# Mutating a nanobody against a stress-response A/B barrel protein

Our target is a bacterial stress-response A/B barrel domain-containing protein.

Target sequence: MKTLKKIFFIATLFAFVSCNNTKPAGYYHVLLLEYDVNTPQTEMINDILHFKDISDVLDVAIGKIESNERNTITNFGYSIVLTFKDKQGLDNYLKHPYHIKTYNKYKPLIKAMYTADFEPLKMN

Starting nanobody, numbered sequentially along the chain: QVQLVETGGGLVQAGGSLRLSCAASGSISSINYMGWFRQAPGKEREFVATISWSGSSTYYADSVKGRFTISRDNGKNMVYLQMHSLKPEDTAIYYCAAQVGNPYDPYRYDFYWGQGTQVTVSS

Predicted complex (target, then binder):
């Protein structure tokens, strides 16, 4: 005796929340950062996160590089990603007084800083 | 290798002055920056001031701006921290530091620290 169960299709209403201030990232500024263990870490992280207050900066992420089997660069300490609309946005950020102040404050404390700037490739 | 030796620490009354000195020796030709940091008991070491090796650029923590002056002696491998209007909150071990260029990688630096000198500001 086979029992037939009625399957009710739940129509999921996709509520598209329009994020009117979402800007597509057109240019990336990526940093790998190593500091001496005796330098202040908390103040530096907070100062870098405030780069988001610069109008040309779309987003700022900073994170301690995790130690796991896939990560081969764990000796740097931090990775930083900044995003911009385009290369002009990066150029404006680099000249911004807050960026210059922050860079000059922490530049003397750096053991290594490597950067990669790129425009995202697109599928044809 | 760079060696750093701090002198000039001591006990001073609030509102008083001290001058710290840092002597650099060894492979000093590649120094980019020198600076002062401080650490109070139970706190993270904090930035105080830095000076470029040329002496053309100086930077100060907001808490010491207007009260402390970092300077470099031309012809000697010495950096000074002149401290005025000292407060009990300035009590810490003060460390001299040097950032030294790496000859094999222009994006890497070696970092050297002195042993520190105690500054105590009594109220």
């Amino acid at each position: 005796m086979k029992t037939l169960k009625k399957i009710f299709f739940i129509a999921t209403l996709f509520a598209f929340v329009s994020c009117n201030n979402t800007k597509p990232a057109g240019y990336y500024h990526v940093l790998l950062l190593e500091y001496d263990v005796n330098t202040p870490q908390t103040e530096m992280i907070n100062d870098i996160l405030h780069f988001k207050d610069i109008s040309d900066v779309l987003d700022v992420a900073i994170g301690k590089i995790e130690s796991n089997e896939r990560n081969t660069i764990t000796n740097f300490g931090y990775s930083i990603v900044l995003t911009f609309k385009d290369k002009q946005g990066l150029d404006n950020y680099l000249k911004h007084p807050y960026h210059i102040k922050t860079y000059n404050k922490y530049k003397p404390l750096i053991k290594a800083m490597y950067t990669a700037d790129f425009e995202p490739l697109k599928m044809n | 290798q760079v060696q750093l030796v701090e002198t000039g620490g001591g006990l001073v009354q609030a509102g008083g002055s001290l001058r710290l000195s840092c002597a650099a020796s060894g492979s000093i030709s590649s120094i980019n920056y020198m600076g002062w940091f401080r650490q109070a008991p139970g706190k993270e070491r904090e930035f105080v001031a830095t000076i470029s090796w040329s002496g053309s650029s100086t930077y100060y923590a907001d808490s010491v701006k207007g009260r402390f002056t970092i300077s470099r002696d031309n012809g000697k491998n010495m950096v000074y921290l002149q401290m005025h209007s000292l407060k009990p909150e300035d009590t810490a071990i003060y460390y001299c530091a040097a950032q030294v260029g790496n000859p094999y990688d222009p994006y890497r630096y070696d970092f050297y620290w002195g042993q520190g000198t105690q500054v105590t500001v009594s109220s």

Every structure and every effect on binding here is computed rather than measured, so take each as a presumably reasonable guess.

## F111→W

We begin in the nanobody's CDR3, where F111 rests against the target's D36, P108 and L109. When F111→W is introduced, the predicted complex is far weaker. The variant has no reliable binding pose, perhaps because the double ring of tryptophan needs more room than this site offers. The starting design remains the incumbent, our best so far.

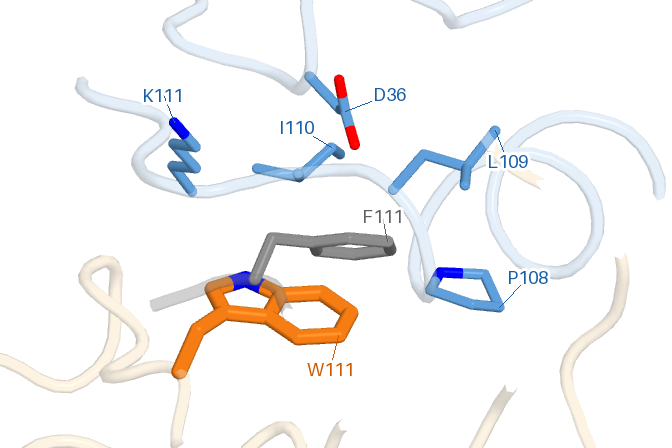
F111→W beside target D36, P108, L109, I110 and K111, with the old side chain gray, the new one orange and target residues blue. These views use one predicted model apiece and draw its polar contacts as dashes; some don't hold up in repeat predictions, and the text doesn't count them.

## Q99→Y

Also in CDR3, Q99 hydrogen-bonds to the target backbone at K107 and I110 and touches P108. For the Q99→Y variant, we'd expect binding to be much weaker than the incumbent's. No dependable complex emerges. Glutamine's slim, flexible amide suits backbone hydrogen bonding, and a rigid ring probably cannot reproduce that geometry. We keep Q99.

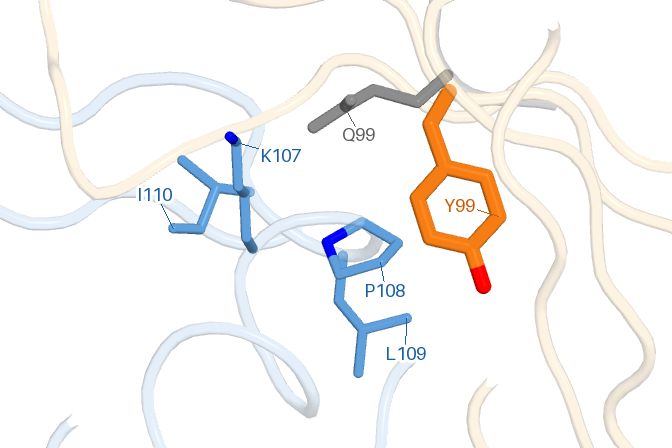
Q99→Y, laid onto the earlier design's pose, with target K107, P108, L109 and I110.

## F111→I

Back to the nanobody's F111, which lies against target D36, P108 and L109. There is reason to expect that F111→I makes binding stronger. Isoleucine keeps the contacts with D36 and L109 and trades P108 for the target's K111. In the nanobody framework, D62 gains a salt bridge to target K101, and W113 reaches target L109. A compact, branched hydrophobic side chain may let the whole binder sit better. This variant becomes the incumbent.

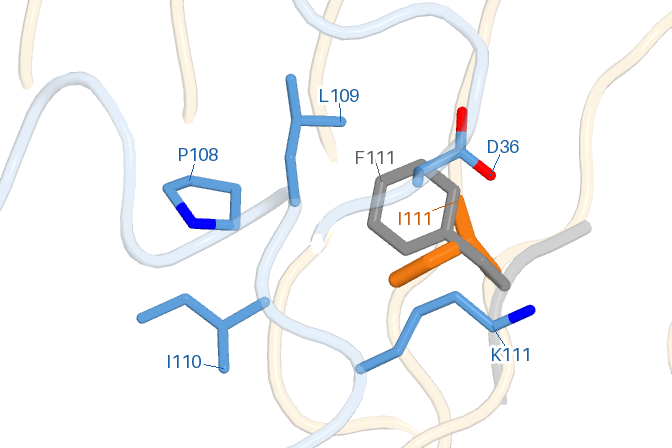
F111→I among target D36, P108, L109, I110 and K111.

## Y33→R, Y104→R and Y109→V

Now three tyrosines change together. In CDR1, Y33 touches and hydrogen-bonds to target K107. In CDR3, Y104 has no lasting target contact, while Y109 lies against target K111 and pairs with it backbone to backbone. In the Y33→R, Y104→R and Y109→V variant, the modelled interaction is strengthened.

R33 contacts target K107 and P108, despite bringing its positive charge near the lysine's. R104 still finds no steady partner, and V109 preserves the contacts with target K111. Elsewhere, framework F37 picks up target P108, and the binder's Q99 loses its bond to target I110. Valine's taste for extended backbones might help the pairing, but we cannot credit any single mutation. All three carry forward.

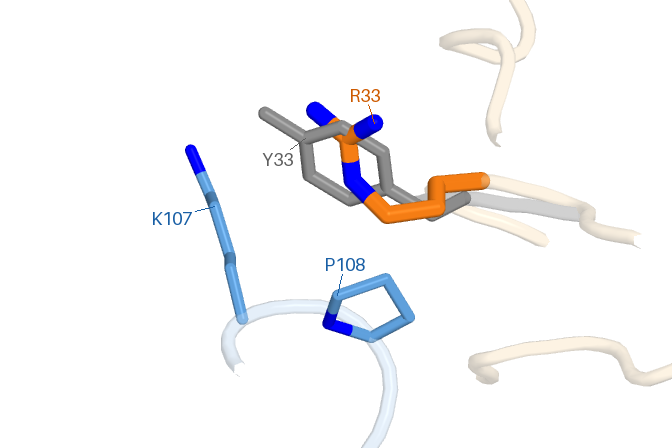
Y33→R next to target K107 and P108.

## Y107→F

In this incumbent, Y107 of CDR3 only brushes the target's K111, A112 and Y114, and phenylalanine removes just its hydroxyl. Computed for Y107→F: far weaker binding to the target. The nanobody can no longer be placed with confidence. That suggests the hydroxyl matters, although such faint contacts don't explain why. The tyrosine stays.

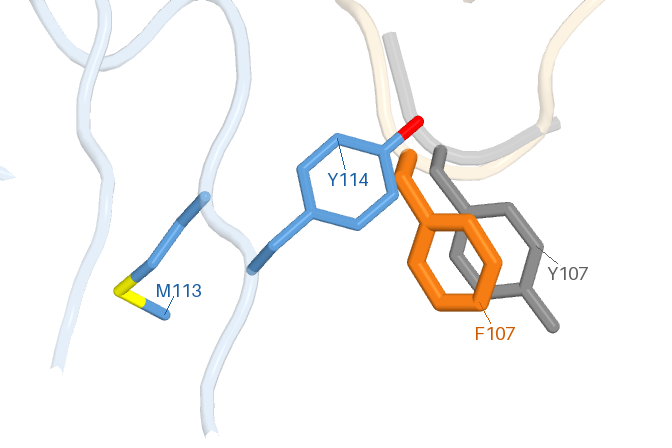
Y107→F, overlaid on the earlier pose, near target M113 and Y114.

## Y59→P

Over in CDR2, Y59 leans on K101 and N104 in a target helix. When Y59→P is introduced, the complex is predicted to be much weaker. Proline reaches only N104, and the pose shifts: the binder's R33 leaves target P108, and framework E44 loses a hydrogen bond to the backbone of target T42. Proline offers less surface and may distort the nanobody's strand. The incumbent stands.

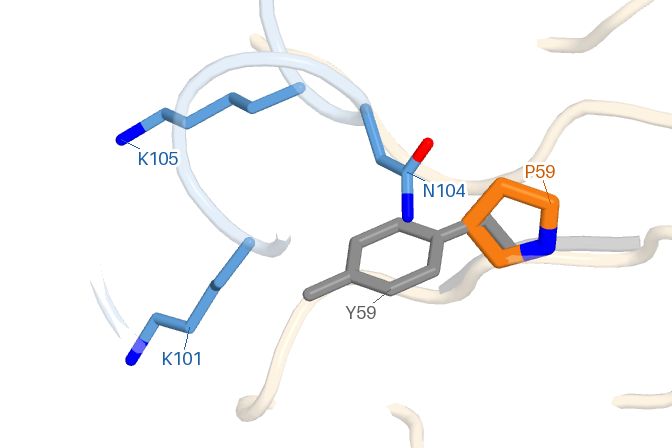
Y59→P facing target K101, N104 and K105.

## Y59→Q

What about glutamine in place of that same tyrosine, against target K101 and N104? For the Y59→Q variant, we'd expect far weaker binding than the incumbent's, and we get no trustworthy pose. Glutamine lacks proline's backbone restrictions, so the likelier common problem is losing a broad ring to lay against the helix. We leave this mutation behind.

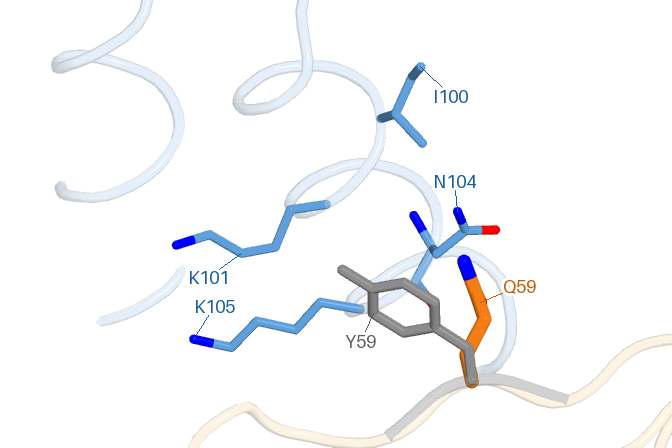
Y59→Q, placed on the earlier pose, with target I100, K101, N104 and K105.

## I111→F

The binder's I111 contacts target D36, L109 and K111, and this mutation restores the original phenylalanine. There is reason to expect that I111→F makes binding much weaker. The variant has no convincing pose, although the starting design accommodates this ring, so the surrounding mutations may affect its cost. In both backgrounds isoleucine seems the better fit, and we retain it.

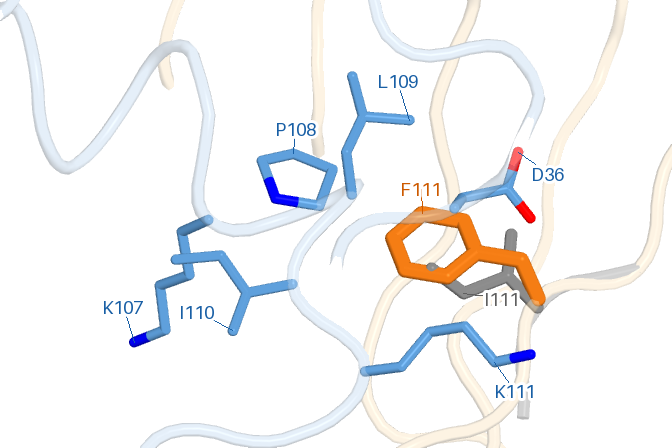
I111→F, superimposed on the earlier pose, among target D36, P108, L109 and K111.

## Y107→A

Next, CDR3's Y107, which grazes target K111, A112 and Y114, is trimmed to a methyl group. In the Y107→A variant, the predicted interaction is greatly weakened, with no well-defined complex. The tyrosine might support the shape of its own loop, though the target contacts cannot establish that. The incumbent is unchanged.

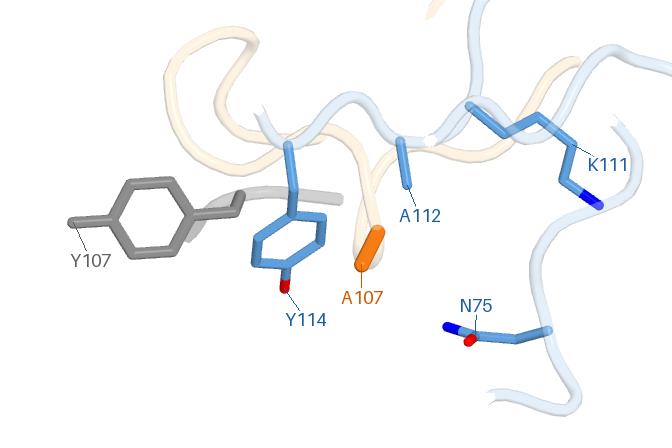
Y107→A, laid onto the earlier pose, near target N75, K111, A112 and Y114.

## Y59→A, Y107→L and R108→A

This variant spans CDR2 and CDR3. Y59 rests on target K101 and N104, Y107 skims target K111, A112 and Y114, and R108 forms a salt bridge with target E34 while touching A112. Computed for Y59→A, Y107→L and R108→A together: much weaker binding. No reliable pose remains. Removing either ring or the positive charge could contribute, and we cannot separate them here. None carries forward.

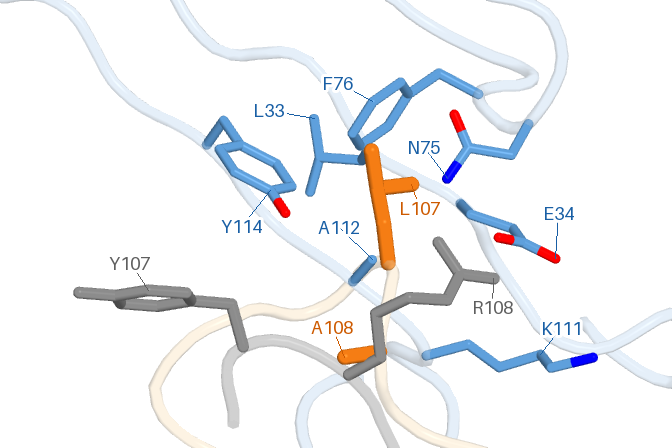
R108→A and Y107→L, overlaid on the earlier pose, with target residues including E34, K111, A112 and Y114.

## R108→N

Here CDR3's R108 changes alone, starting from its salt bridge to target E34 and its contact with A112. When R108→N is introduced, the computed complex is far weaker, and its arrangement becomes uncertain. Asparagine is polar but short and neutral, so it presumably lacks both the reach and the charge to engage that glutamate. We keep the arginine.

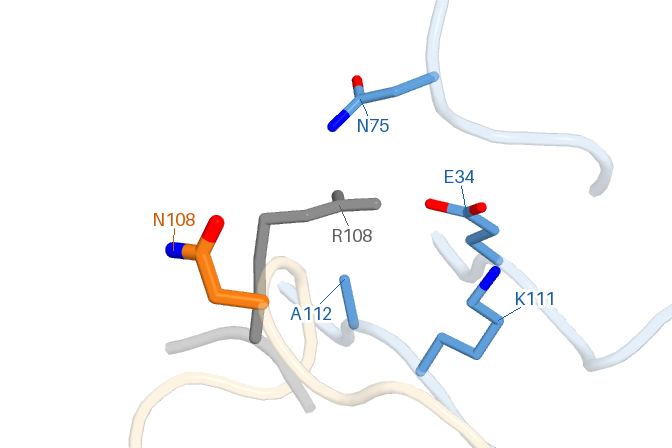
R108→N, placed on the earlier pose, beside target E34, N75, K111 and A112.

## Y59→F

We return to CDR2's Y59, lying against target K101 and N104, and take off its hydroxyl. For the Y59→F variant, we'd expect binding to be stronger than the incumbent's. Phenylalanine holds those contacts and adds target K105. Lysines carry long hydrocarbon stems beneath their charged tips, and a wholly nonpolar ring probably settles against them more comfortably. F59 joins the incumbent.

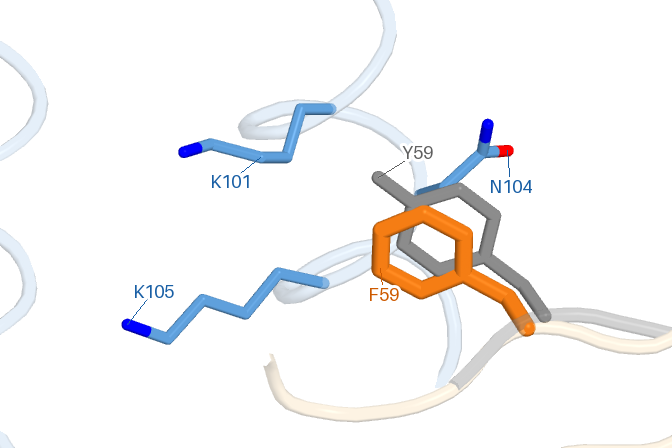
Y59→F alongside target K101, N104 and K105.

## Q99→L, D105→M and V109→Q

All three of these positions are in CDR3. Q99 bonds to the backbone of target K107, D105 hardly reaches target Y114, and V109 touches target K111 and pairs with its backbone. There is reason to expect that Q99→L, D105→M and V109→Q together make binding far weaker.

L99 touches target P108 but gives up the hydrogen bond, and M105 remains marginal. Q109 keeps valine's contacts and adds bonds to the target backbone at K107 and I110, while the binder's Y107 gains backbone pairing with target M113. However, the binder's R33, E44 and F59 lose their packing against target P108, T42 and K105, respectively. The new hydrogen bonds apparently cannot offset the losses, though no one mutation can be blamed. We adopt none.

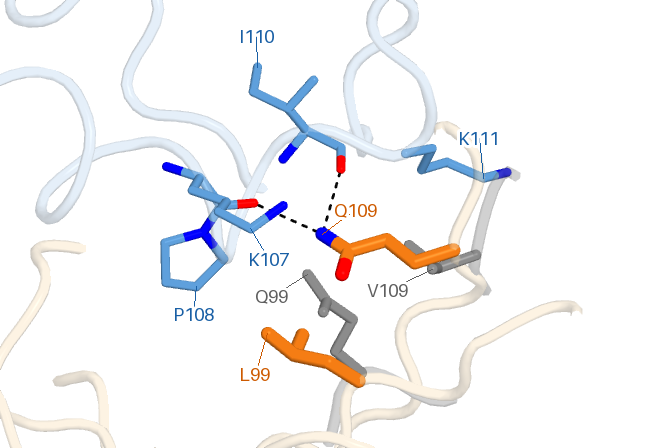
V109→Q and Q99→L with target K107, P108, I110 and K111.

## I111→E

Now we put a charge at the binder's I111, among target D36, L109 and K111. In the I111→E variant, the interaction is predicted to be sharply weakened, leaving no credible pose. You might imagine glutamate pairing with the lysine, but it would also sit near an aspartate and a leucine. Repulsion and the cost of burying a charge plausibly dominate. Isoleucine stays.

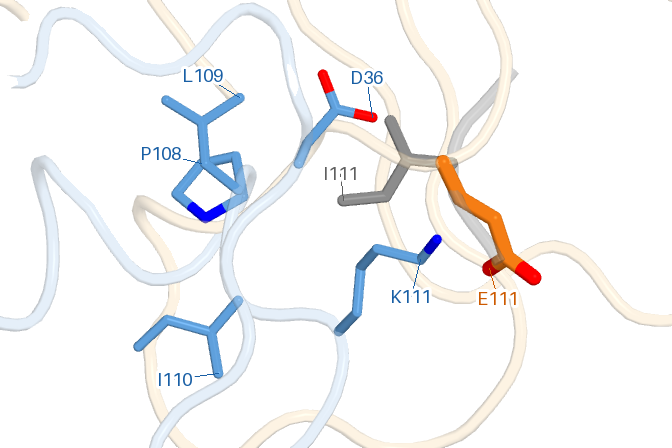
I111→E, superimposed on the earlier pose, among target D36, P108, L109, I110 and K111.

## Y107→D

In the current incumbent, CDR3's Y107 rests against the target's Y114. Computed for Y107→D: much weaker binding to the target. There is no settled pose to inspect. A short, charged aspartate is probably a poor substitute beside an aromatic ring, but remember that phenylalanine also fares badly, so the preference seems to be for the whole tyrosine. We retain it.

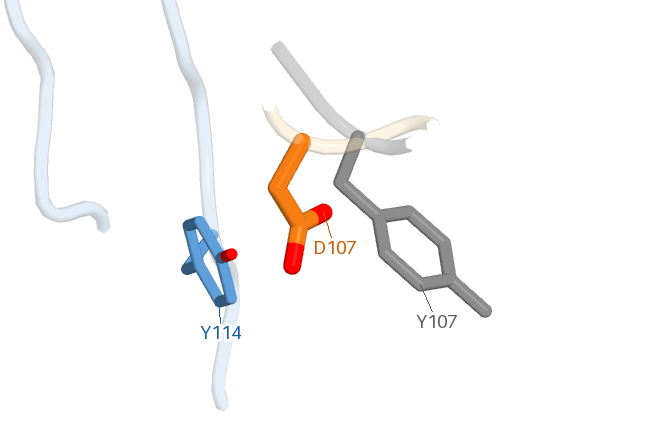
Y107→D, laid onto the earlier pose, beside target Y114.

## T50→F

T50 is a small CDR2 residue touching the target's P108. When T50→F is introduced, the modelled complex is weaker. The ring keeps P108 and also reaches target N104, but framework E44 loses its packing against target T42. The added bulk may nudge the nanobody enough to loosen another part of the interface. Threonine remains in the incumbent.

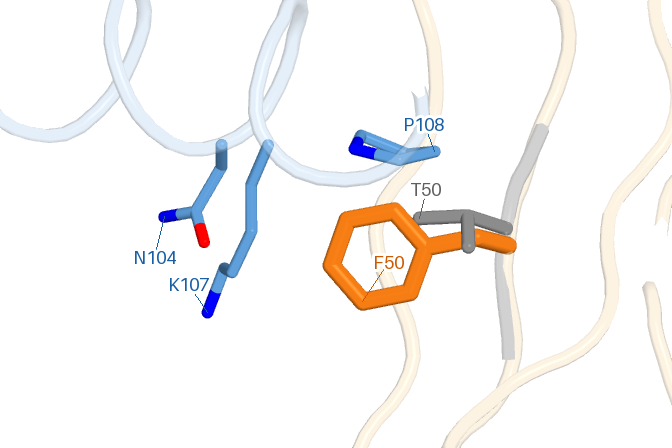
T50→F near target N104, K107 and P108.

## R33→Y, D105→N and I111→A

CDR1's R33 lies against target K107 and P108, close to the lysine's like charge. In CDR3, D105 just grazes target Y114, and I111 contacts target D36, L109 and K111. For the R33→Y, D105→N and I111→A variant, we'd expect binding to be far weaker than the incumbent's. Its pose is unreliable. Alanine may underfill the space that isoleucine occupies, but the other mutations could matter too. All three are dropped.

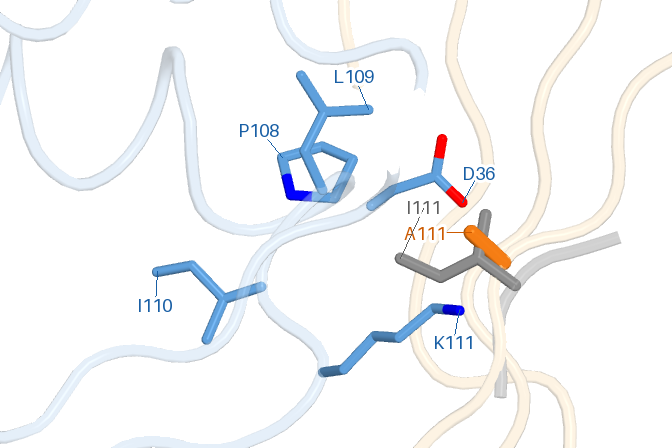
I111→A among target D36, P108, L109, I110 and K111.

## Q99→V

CDR3's Q99 hydrogen-bonds to the backbone of target K107. There is reason to expect that Q99→V makes binding much weaker. Valine touches target P108, but its side chain cannot form that bond, and the binder's R33 loses its packing against target K107 and P108. Together with the tyrosine and leucine variants, this suggests that the amide anchors this part of the interface. We keep Q99.

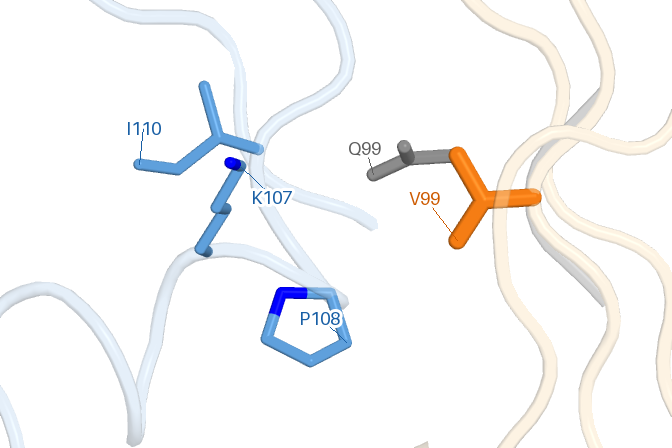
Q99→V beside target K107, P108 and I110.

## The design with Y33→R, Y59→F, Y104→R, Y109→V and F111→I

The incumbent carrying these five mutations is our best design overall. It has a confidently modelled interface and is predicted to bind far more strongly than the starting nanobody.

Final sequence: QVQLVETGGGLVQAGGSLRLSCAASGSISSINRMGWFRQAPGKEREFVATISWSGSSTFYADSVKGRFTISRDNGKNMVYLQMHSLKPEDTAIYYCAAQVGNPRDPYRVDIYWGQGTQVTVSS

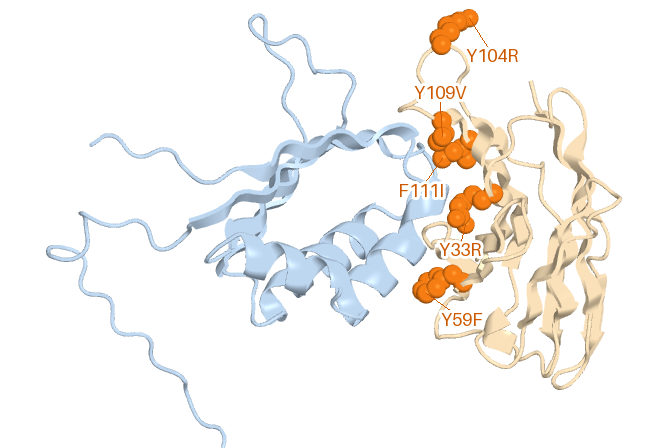
The whole final complex, with the target pale blue, the binder pale orange and the side chains that differ from the start as orange spheres.

So what does this target want from a binder? In CDR3, the predictions favor isoleucine at 111, fitted against target D36, L109 and K111. They favor glutamine at 99, bonding to the backbone of target K107, and arginine at 108, paired with target E34. At binder position 107 they prefer tyrosine, for reasons its modest contact with target Y114 does not fully explain. Position 109 pairs with target K111 through its backbone, which valine does as well as tyrosine.

In CDR2, the predictions favor a nonpolar aromatic ring at 59, against the target helix bearing K101, N104 and K105, and the small threonine at 50, beside target P108. The binder's R33, R104 and V109 are supported only as a group. The unmutated framework also makes up part of the modelled interface: F37 and W113 cover target L109, W113 bonds to target D36, E44 bonds to the backbone of target Q41 and T42, and D62 pairs with target K101.

The predictions argue against aromatic bulk or negative charge at binder position 111, a large ring at 50, losing the ring at 59, and replacing Q99, Y107 or R108. They also favor judging the interface as a whole, since a variant can gain contacts at the mutated site and still be expected to bind more weakly.